A nanobody against an HMA domain-containing protein

The target was an HMA domain-containing protein, or one domain of it: MTLALMALKLKVPNIACEDCAAKISNSIHVMEPDAKVDVDVSDKTVTVESAASEESIKQIIVAAGYQIEGY

The starting nanobody, numbered sequentially rather than by an antibody scheme: QVQLVESGGGSVQAGGSLRLSCAASGNIDIIKAMGWFRQAPGKEREGVAALNTNSGITYYADSVKGRFTVSLDNAKNTVYLQMNSLKPEDTALYYCAAATVRLSSKRFSTETFLYWGQGTQVTVSA

The two are predicted to dock like this:
């Protein structure tokens, strides 16, 4: 799944709370300090704008302990 | 990266006031919340006051509500903590912190905040 030049949007069904959102966002920003990350706890989605590849971002989220739908 | 620089700490007698400042620089576009934590000797770091940078909604620990005010100057990317009616119990190292997620309640943990300043000491003598 390739988004155009803008944002990668991922469904992450095991997001449960604001602490989950912070863990995901912090994990991405440690690796990609300039990334723009939005975590929607209600929709269980993560939206990322980054110079990193889609695969790199997905691997960071999985390594943080979260599942990506269809991954 | 985001850098946070605190200033305004010092010594004051009980009943006095201090104003802390924290200037943010670097990639500030990713910051969605800013706030203040403190750590007294022998205690865990605790949340004091914070705000969401977009909405301006503020949160306070019960122990400081009515005495402390957190505010943001968007033009300077600077968050302030106005501390009035200070008590010896307020003595601590005060840290500025920034998060890349929005806060939804006053129960914000240290793990929510990714970027931290070096801390500024506030000492309140009886």
């Amino acid at each position: 799944m390739t988004l155009a030049l803008m944002a990668l949007k991922l469904k992450v069904p095991n997001i449960a709370c604001e602490d989950c959102a912070a863990k995901i966002s912090n994990s991405i920003h440690v690796m990609e300090p300039d990334a723009k990350v939005d975590v929607d706890v209600s929709d269980k989605t993560v939206t990322v704008e980054s110079a990193a590849s889609e695969e790199s971002i997905k691997q960071i989220i999985v390594a943080a302990g979260y599942q990506i739908e269809g991954y | 990266q985001v850098q946070l620089v605190e200033s305004g700490g010092g010594s004051v007698q009980a009943g006095g006031s201090l104003r802390l400042s924290c200037a943010a620089s670097g990639n500030i576009d990713i910051i969605k919340a800013m706030g203040w934590f403190r750590q007294a000797p022998g205690k865990e770091r605790e949340g004091v006051a914070a705000l969401n940078t977009n909405s301006g909604i503020t949160y306070y620990a019960d122990s400081v509500k009515g005495r402390f005010t957190v505010s943001l100057d968007n033009a300077k990317n600077t968050v302030y903590l106005q501390m009035n009616s200070l008590k010896p119990e307020d003595t601590a190292l005060y840290y500025c912190a920034a998060a890349t997620v929005r806060l939804s309640s006053k129960r914000f943990s240290t793990e929510t905040f990714l970027y931290w300043g070096q801390g500024t000491q506030v000492t309140v003598s009886a």

All structures and binding effects here were computed, not measured, and may be mistaken.

The first step made three changes in the nanobody's CDR3 loop, Val101→Asn, Ser104→Gln and Thr112→Leu, and the variant was predicted to bind more tightly. Val101 had rested against the target's Ala21 and Ala22, whereas Asn101 hydrogen-bonded to the backbone of target Val39, in a strand. Gln104 kept the serine's contact with target Glu18 and bonded to the backbone of Val39 and Val41. Position 112 shifted from target Ala22 to Glu18.

Elsewhere, the binder's Arg102 gained a salt bridge to target Asp40 and its Ser105 a hydrogen bond to Glu18, while its Lys32 and Glu111 lost their polar bonds to the target. Amide side chains suit the exposed backbone of a strand, which may explain the gain, although no change was tested alone. This variant became the parent, the design on which further changes were made.

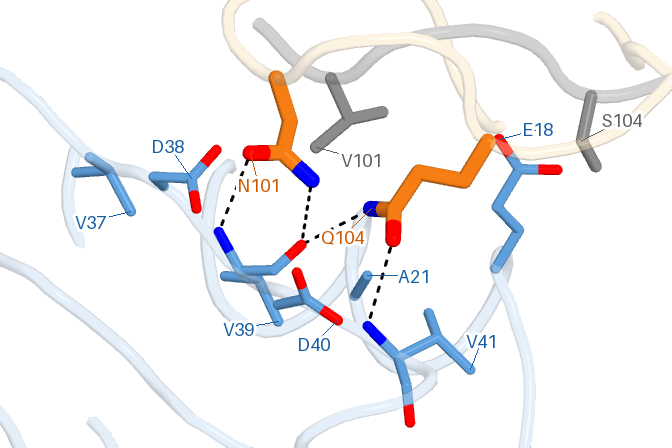
Val101→Asn and Ser104→Gln near target Glu18, Val39 and Val41, with old side chains in gray, new ones in orange and target residues in blue. Only one of the repeated predictions is pictured each time, with dashes for its possible hydrogen bonds; the description keeps to bonds found in a majority of the models.

Thr100→Tyr came next, with the reversal Asn101→Val, and the design was predicted to bind more weakly. In the parent, Thr100 hydrogen-bonded to target Ser25 and His29. The variant could not be placed reliably, but valine cannot make asparagine's side-chain hydrogen bonds, and tyrosine may have been too large beside the target helix. The parent was kept.

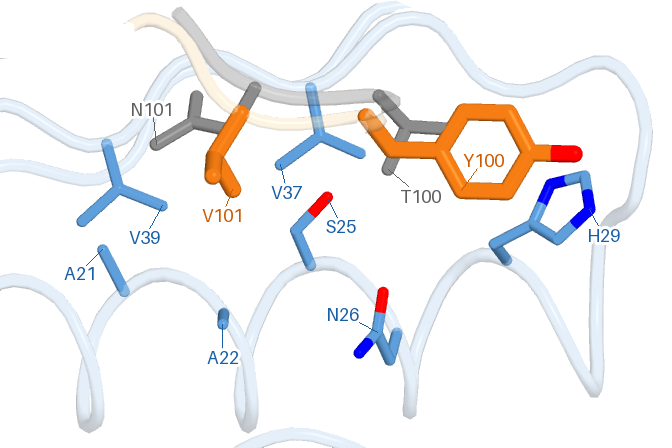
Thr100→Tyr and Asn101→Val beside target Ser25, His29 and Val39.

With Ile30→Lys in CDR1 and Leu103→Val in CDR3, the nanobody was predicted to bind far more weakly, and both changes were dropped. Ile30 had lain against target His29 and Asp34, while Leu103 only grazed target Glu18. No dependable model of the complex emerged. Position 30 may prefer a nonpolar group despite the nearby acid, or Leu103 may have helped shape its loop.

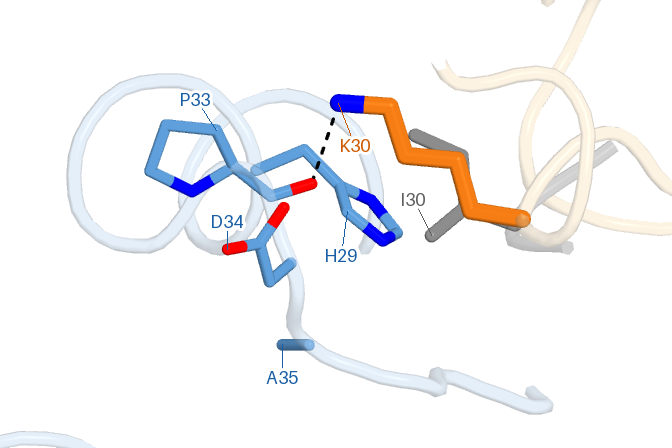
Ile30→Lys with target His29, Pro33, Asp34 and Ala35.

Ser105→Ile and Arg107→Trp together also gave much weaker predicted binding and were discarded. Ser105 had hydrogen-bonded to target Glu18, and Arg107 lay just within reach of the same residue. The new arrangement was uncertain, but replacing a hydroxyl and a positive charge with hydrophobic bulk plausibly made poor surroundings for a carboxylate.

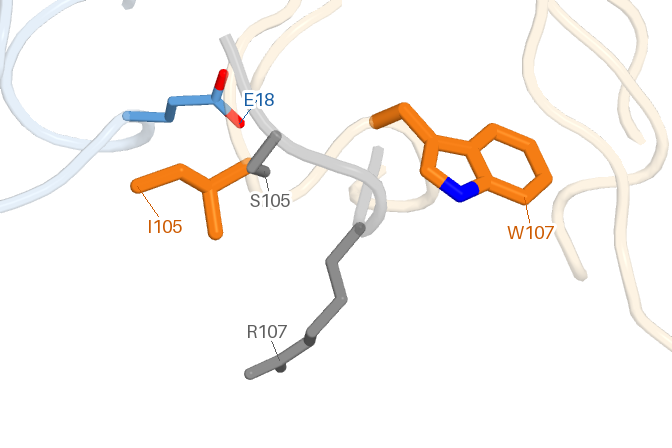
Ser105→Ile and Arg107→Trp around target Glu18.

The single change Leu112→Arg was predicted to weaken binding, so leucine stayed. It had leaned on target Glu18, where an arginine might have formed a salt bridge, yet the variant had no well-defined position on the target. The contacts did not explain the loss.

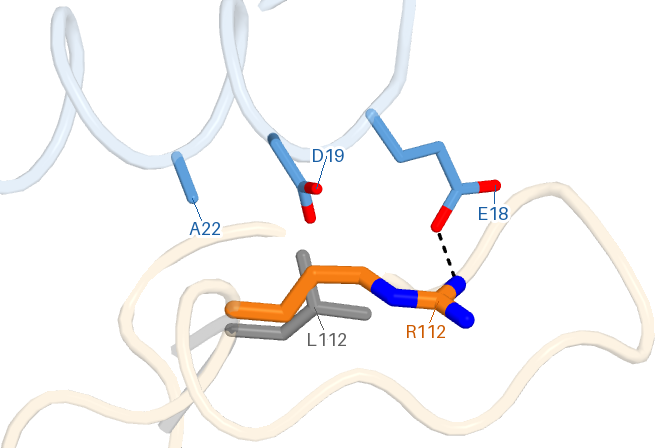
Leu112→Arg near target Glu18, Asp19 and Ala22.

A step in CDR1 combined Asp29→Pro with Ile30→Phe, and the result was predicted to bind more weakly. Phenylalanine covered more of the target than isoleucine had, adding Pro33, Ala35 and Lys36 to His29 and Asp34. However, proline gave up the aspartate's faint contact with target Lys36, and the binder's Gln104 no longer rested against target Glu18. Broader contact at one position did not make a better interface, and the parent stood.

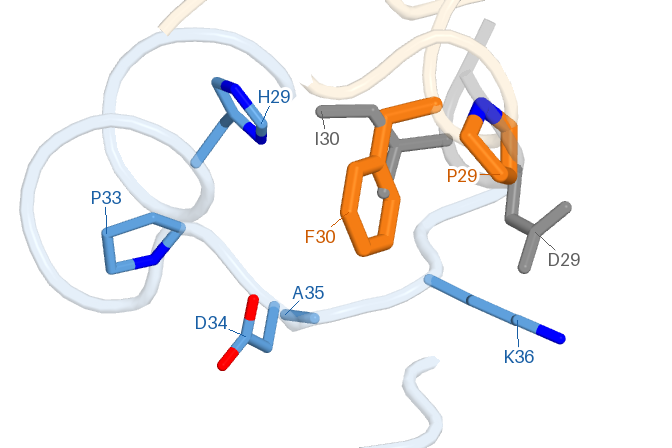
Ile30→Phe and Asp29→Pro beside target His29 and the stretch from Pro33 to Lys36.

Arg102→Tyr, made alone, gave a nanobody predicted to bind far more weakly. Arg102 had formed salt bridges with Asp38 and Asp40 on the target strand. Although the variant could not be modelled with confidence, the likely cause was the loss of a positive group able to span these carboxylates. Arginine was retained.

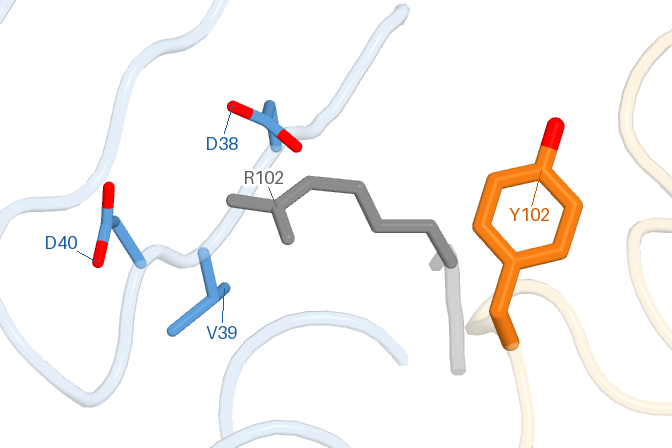
Arg102→Tyr opposite target Asp38, Val39 and Asp40.

Arg102→Lys was then paired with Leu103→Trp, and predicted binding again fell sharply. No reliable complex was obtained, and neither change was kept. Lysine preserves the charge but lacks the broad guanidinium group, so it may have bridged target Asp38 and Asp40 less well. The tryptophan, replacing a leucine that merely brushed target Glu18, could equally have disturbed the loop.

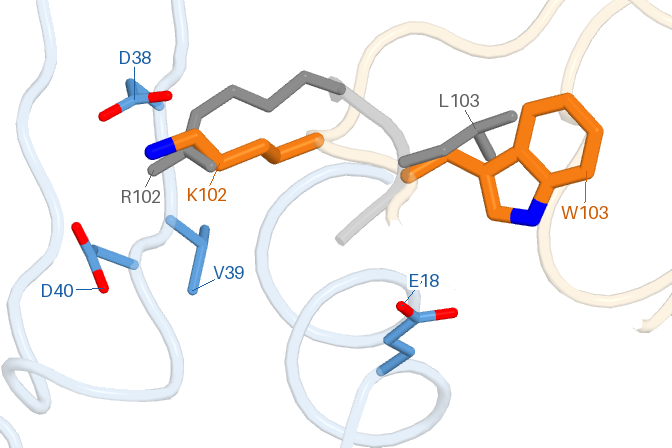
Arg102→Lys and Leu103→Trp with target Glu18, Asp38 and Asp40.

A variant carrying Ser109→Gly and Leu114→Ile was predicted to bind more weakly and was set aside. Ser109 had made marginal contact with target Asp19, and Leu114 had sat against target Asn26. Glycine can loosen a loop, and isoleucine branches closer to the backbone than leucine, but this pairing, which yielded no trustworthy structure, could not separate the two effects.

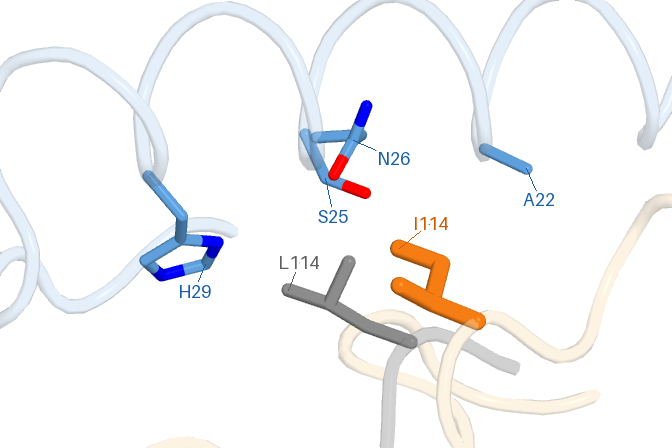
Leu114→Ile beside target Ser25, Asn26 and His29.

The next step brought together Arg102→Tyr, Gln104→Trp and Leu112→Gly, with a large predicted loss of binding. It removed the side chains that paired with target Asp38 and Asp40, bonded to the backbone of Val39 and Val41, and leaned on Glu18. The variant's placement was unresolved, and it was rejected. Since the tyrosine alone had already been very costly, little could be learned about the other two changes.

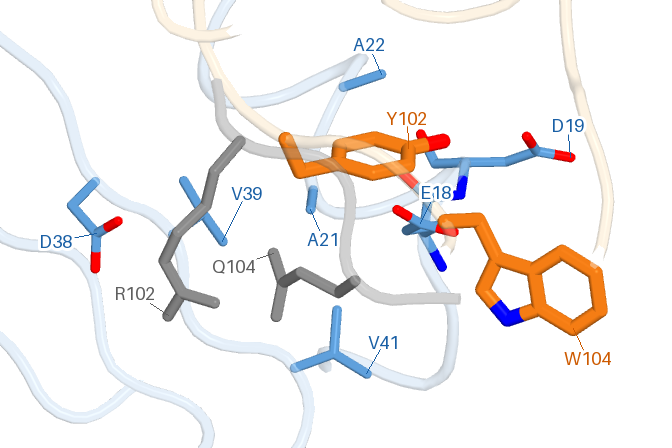
Gln104→Trp and Arg102→Tyr, laid onto the parent's pose, near target Glu18, Asp38, Val39 and Val41.

With Asn101→His and Glu111→Asn, the design was predicted to bind more weakly. His101 lay against Ala22 and Ser25 of the target helix and lacked the asparagine's hydrogen bond to the Val39 backbone. Asn111 replaced a negative charge close to target Asp19 with a hydrogen bond to it. That exchange looked favorable, so the lost link to the strand was the likelier cause. The parent remained unchanged.

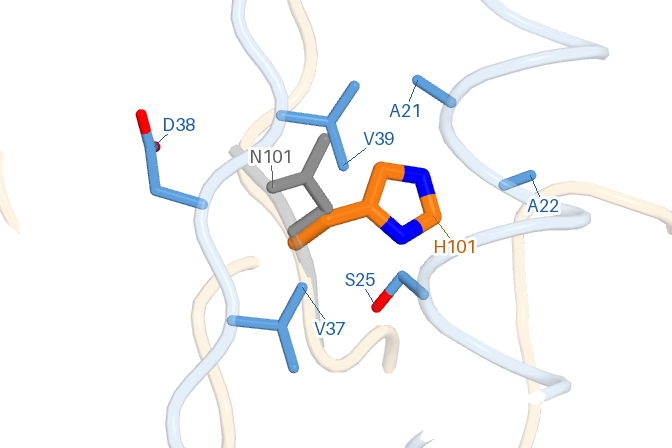
Asn101→His among target Ala22, Ser25 and Val39.

Glu111→Asn was tried again, now with Ile30→Val, and this design was predicted to bind more tightly. Val30 met target His29 and Asp34 just as isoleucine had, while Asn111 only skimmed target Asp19, Ala22 and Asn26. With no new bond evident, relief of the repulsion between binder Glu111 and target Asp19 was a reasonable explanation, though the valine may have contributed. Both changes passed into the new parent.

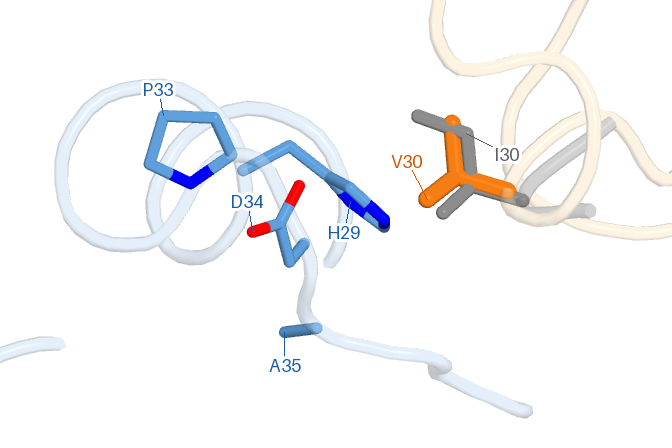
Ile30→Val next to target His29, Pro33 and Asp34.

Asp29→Asn with Leu112→Ala weakened predicted binding, and neither was adopted. Position 29 stayed at the fringe of target Lys36. Ala112 lost the leucine's contact with target Glu18 and scarcely reached Ala22, suggesting that a methyl group was too small to cover this part of the helix.

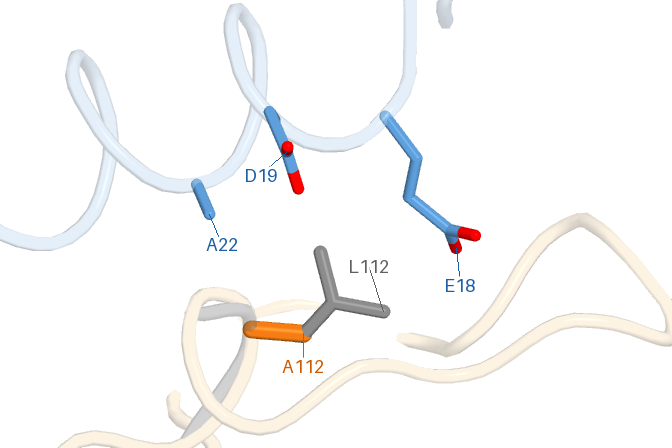
Leu112→Ala near target Glu18, Asp19 and Ala22.

After Asp29→Gly, Asn101→Arg and Gln104→Asn, the nanobody was predicted to bind far more weakly, and the parent was kept. Asp29 had been peripheral, but Asn101 and Gln104 had both bonded to the target's backbone at Val39, with Gln104 also reaching Val41. The new contacts could not be established. Arginine may have been too long for one site and asparagine too short for the other.

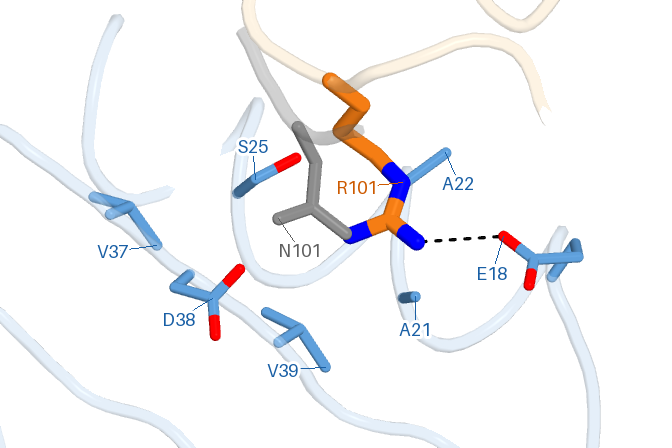
Asn101→Arg with target Ala21, Ser25, Val37 and Val39.

Arg102→Thr and Asn111→Gln produced a steep drop in predicted binding and were not carried forward. No convincing structure was found. Asn111 had touched the target helix only lightly, whereas Arg102 had paired with target Asp38 and Asp40. The missing arginine was the probable cause, as every variant without it had fared similarly.

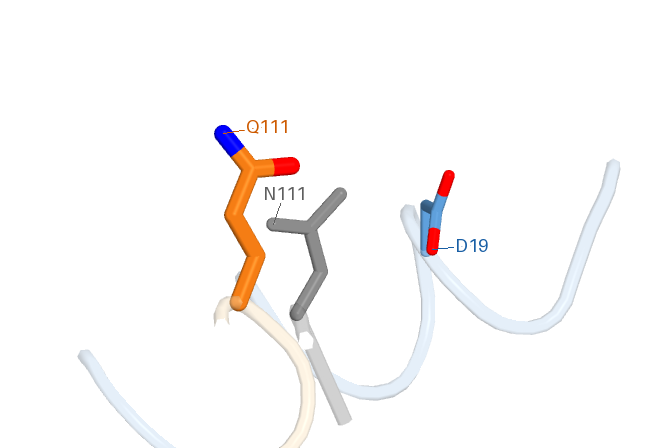
Asn111→Gln beside target Asp19.

The combination of Asp29→Ser, Gln104→Ser and Asn111→Glu was likewise predicted to bind far more weakly and was abandoned. Its binding geometry was uncertain. Serine at 104 was probably too short to reproduce glutamine's bonds to target Val39 and Val41, and glutamate at 111 restored a negative charge that had earlier lain near target Asp19. Position 29 had only a slight contact with target Lys36 to lose.

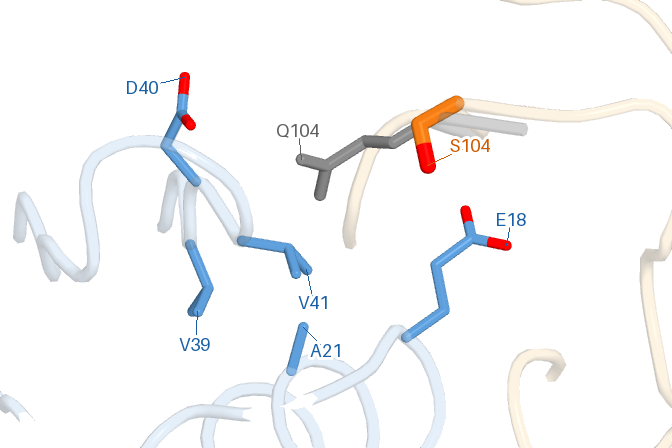
Gln104→Ser, laid onto the parent's pose, near target Glu18, Val39 and Val41.

Thr100→Val and Tyr115→His followed, and the variant was predicted to bind more tightly. Valine, similar in shape to threonine, gave up a hydrogen bond to target Ser25 but fitted against Ser25 and His29. Tyr115 had made no lasting contact, whereas His115 lay against target His29 and hydrogen-bonded to it. The binder's Lys32 also regained its bond to the backbone of target Val37, and the backbone of binder Asn111 bonded to target Asn26, although binder Val30 lost touch with His29. A better fit around target His29 may have underlain the gain, and the two changes entered the parent together.

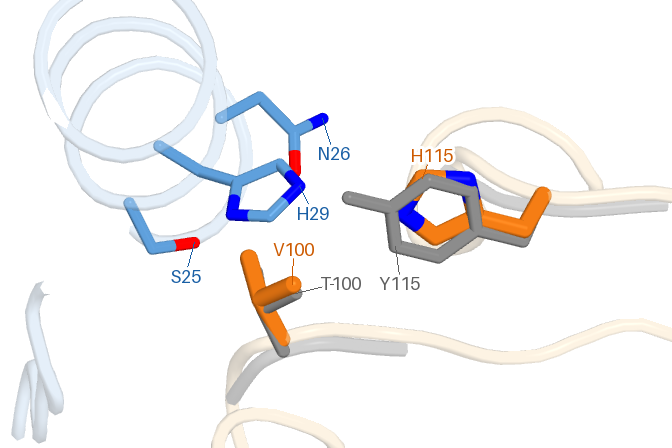
Thr100→Val and Tyr115→His around target Ser25, Asn26 and His29.

Leu114→Ile, this time alone, was predicted to tighten binding and was kept. Both isomers rested against target Asn26 and His29, so the contacts did not reveal why, though the different branching may have suited the helix surface. The result pointed to Ser109→Gly as the liability in the earlier pairing, with the caution that the parent had since changed.

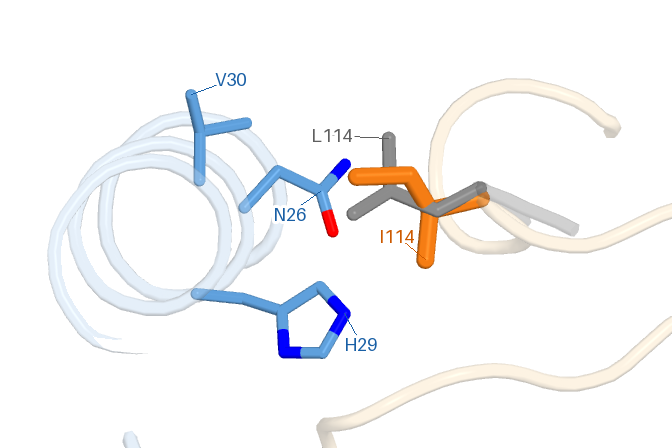
Leu114→Ile against target Asn26, His29 and Val30.

That variant was the best overall. It carried Ile30→Val, Thr100→Val, Val101→Asn, Ser104→Gln, Glu111→Asn, Thr112→Leu, Leu114→Ile and Tyr115→His, had a confidently modelled interface, and was predicted to bind far more tightly than the starting nanobody.

Its sequence was: QVQLVESGGGSVQAGGSLRLSCAASGNIDVIKAMGWFRQAPGKEREGVAALNTNSGITYYADSVKGRFTVSLDNAKNTVYLQMNSLKPEDTALYYCAAAVNRLQSKRFSTNLFIHWGQGTQVTVSA

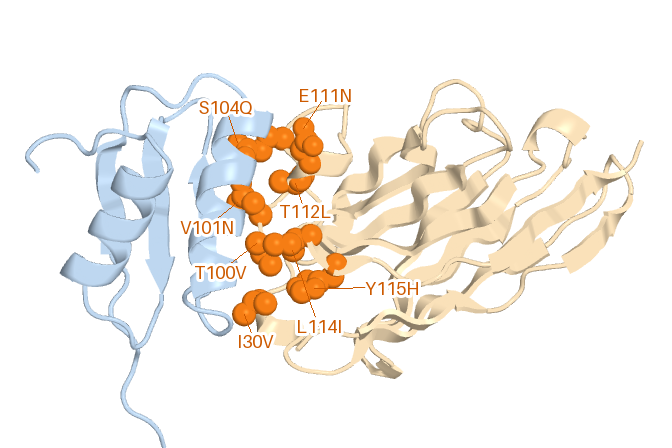
The whole final complex, with the target in pale blue, the binder in pale orange and the side chains that differ from the start as orange spheres.

The predictions favored a binder that met the target's strand with polar groups of suitable reach. Arginine at binder position 102 paired with target Asp38 and Asp40, while asparagine at 101 bonded to the backbone of target Val39, and glutamine at 104 to that of Val39 and Val41. Near target Glu18 and Asp19, the favored design offered serine hydroxyls at 105 and 109 and a neutral residue at 111.

Along the target helix, from Ala22 to His29, the predictions favored aliphatic side chains of moderate size, namely valine at 100, leucine at 112 and isoleucine at 114, accompanied by histidine at 115 as a partner for target His29. In CDR1, Asn27 and Val30 met the target loop around Asp34, and Lys32 bonded to the backbone of target Val37.

The predictions most clearly disfavored losing the binder's Arg102, and they also went against arginine at 112. On the less direct evidence of combined changes, they argued against replacing the amides at 101 and 104, placing an acid at 111, or introducing large aromatic side chains at 30, 100, 103 or 107.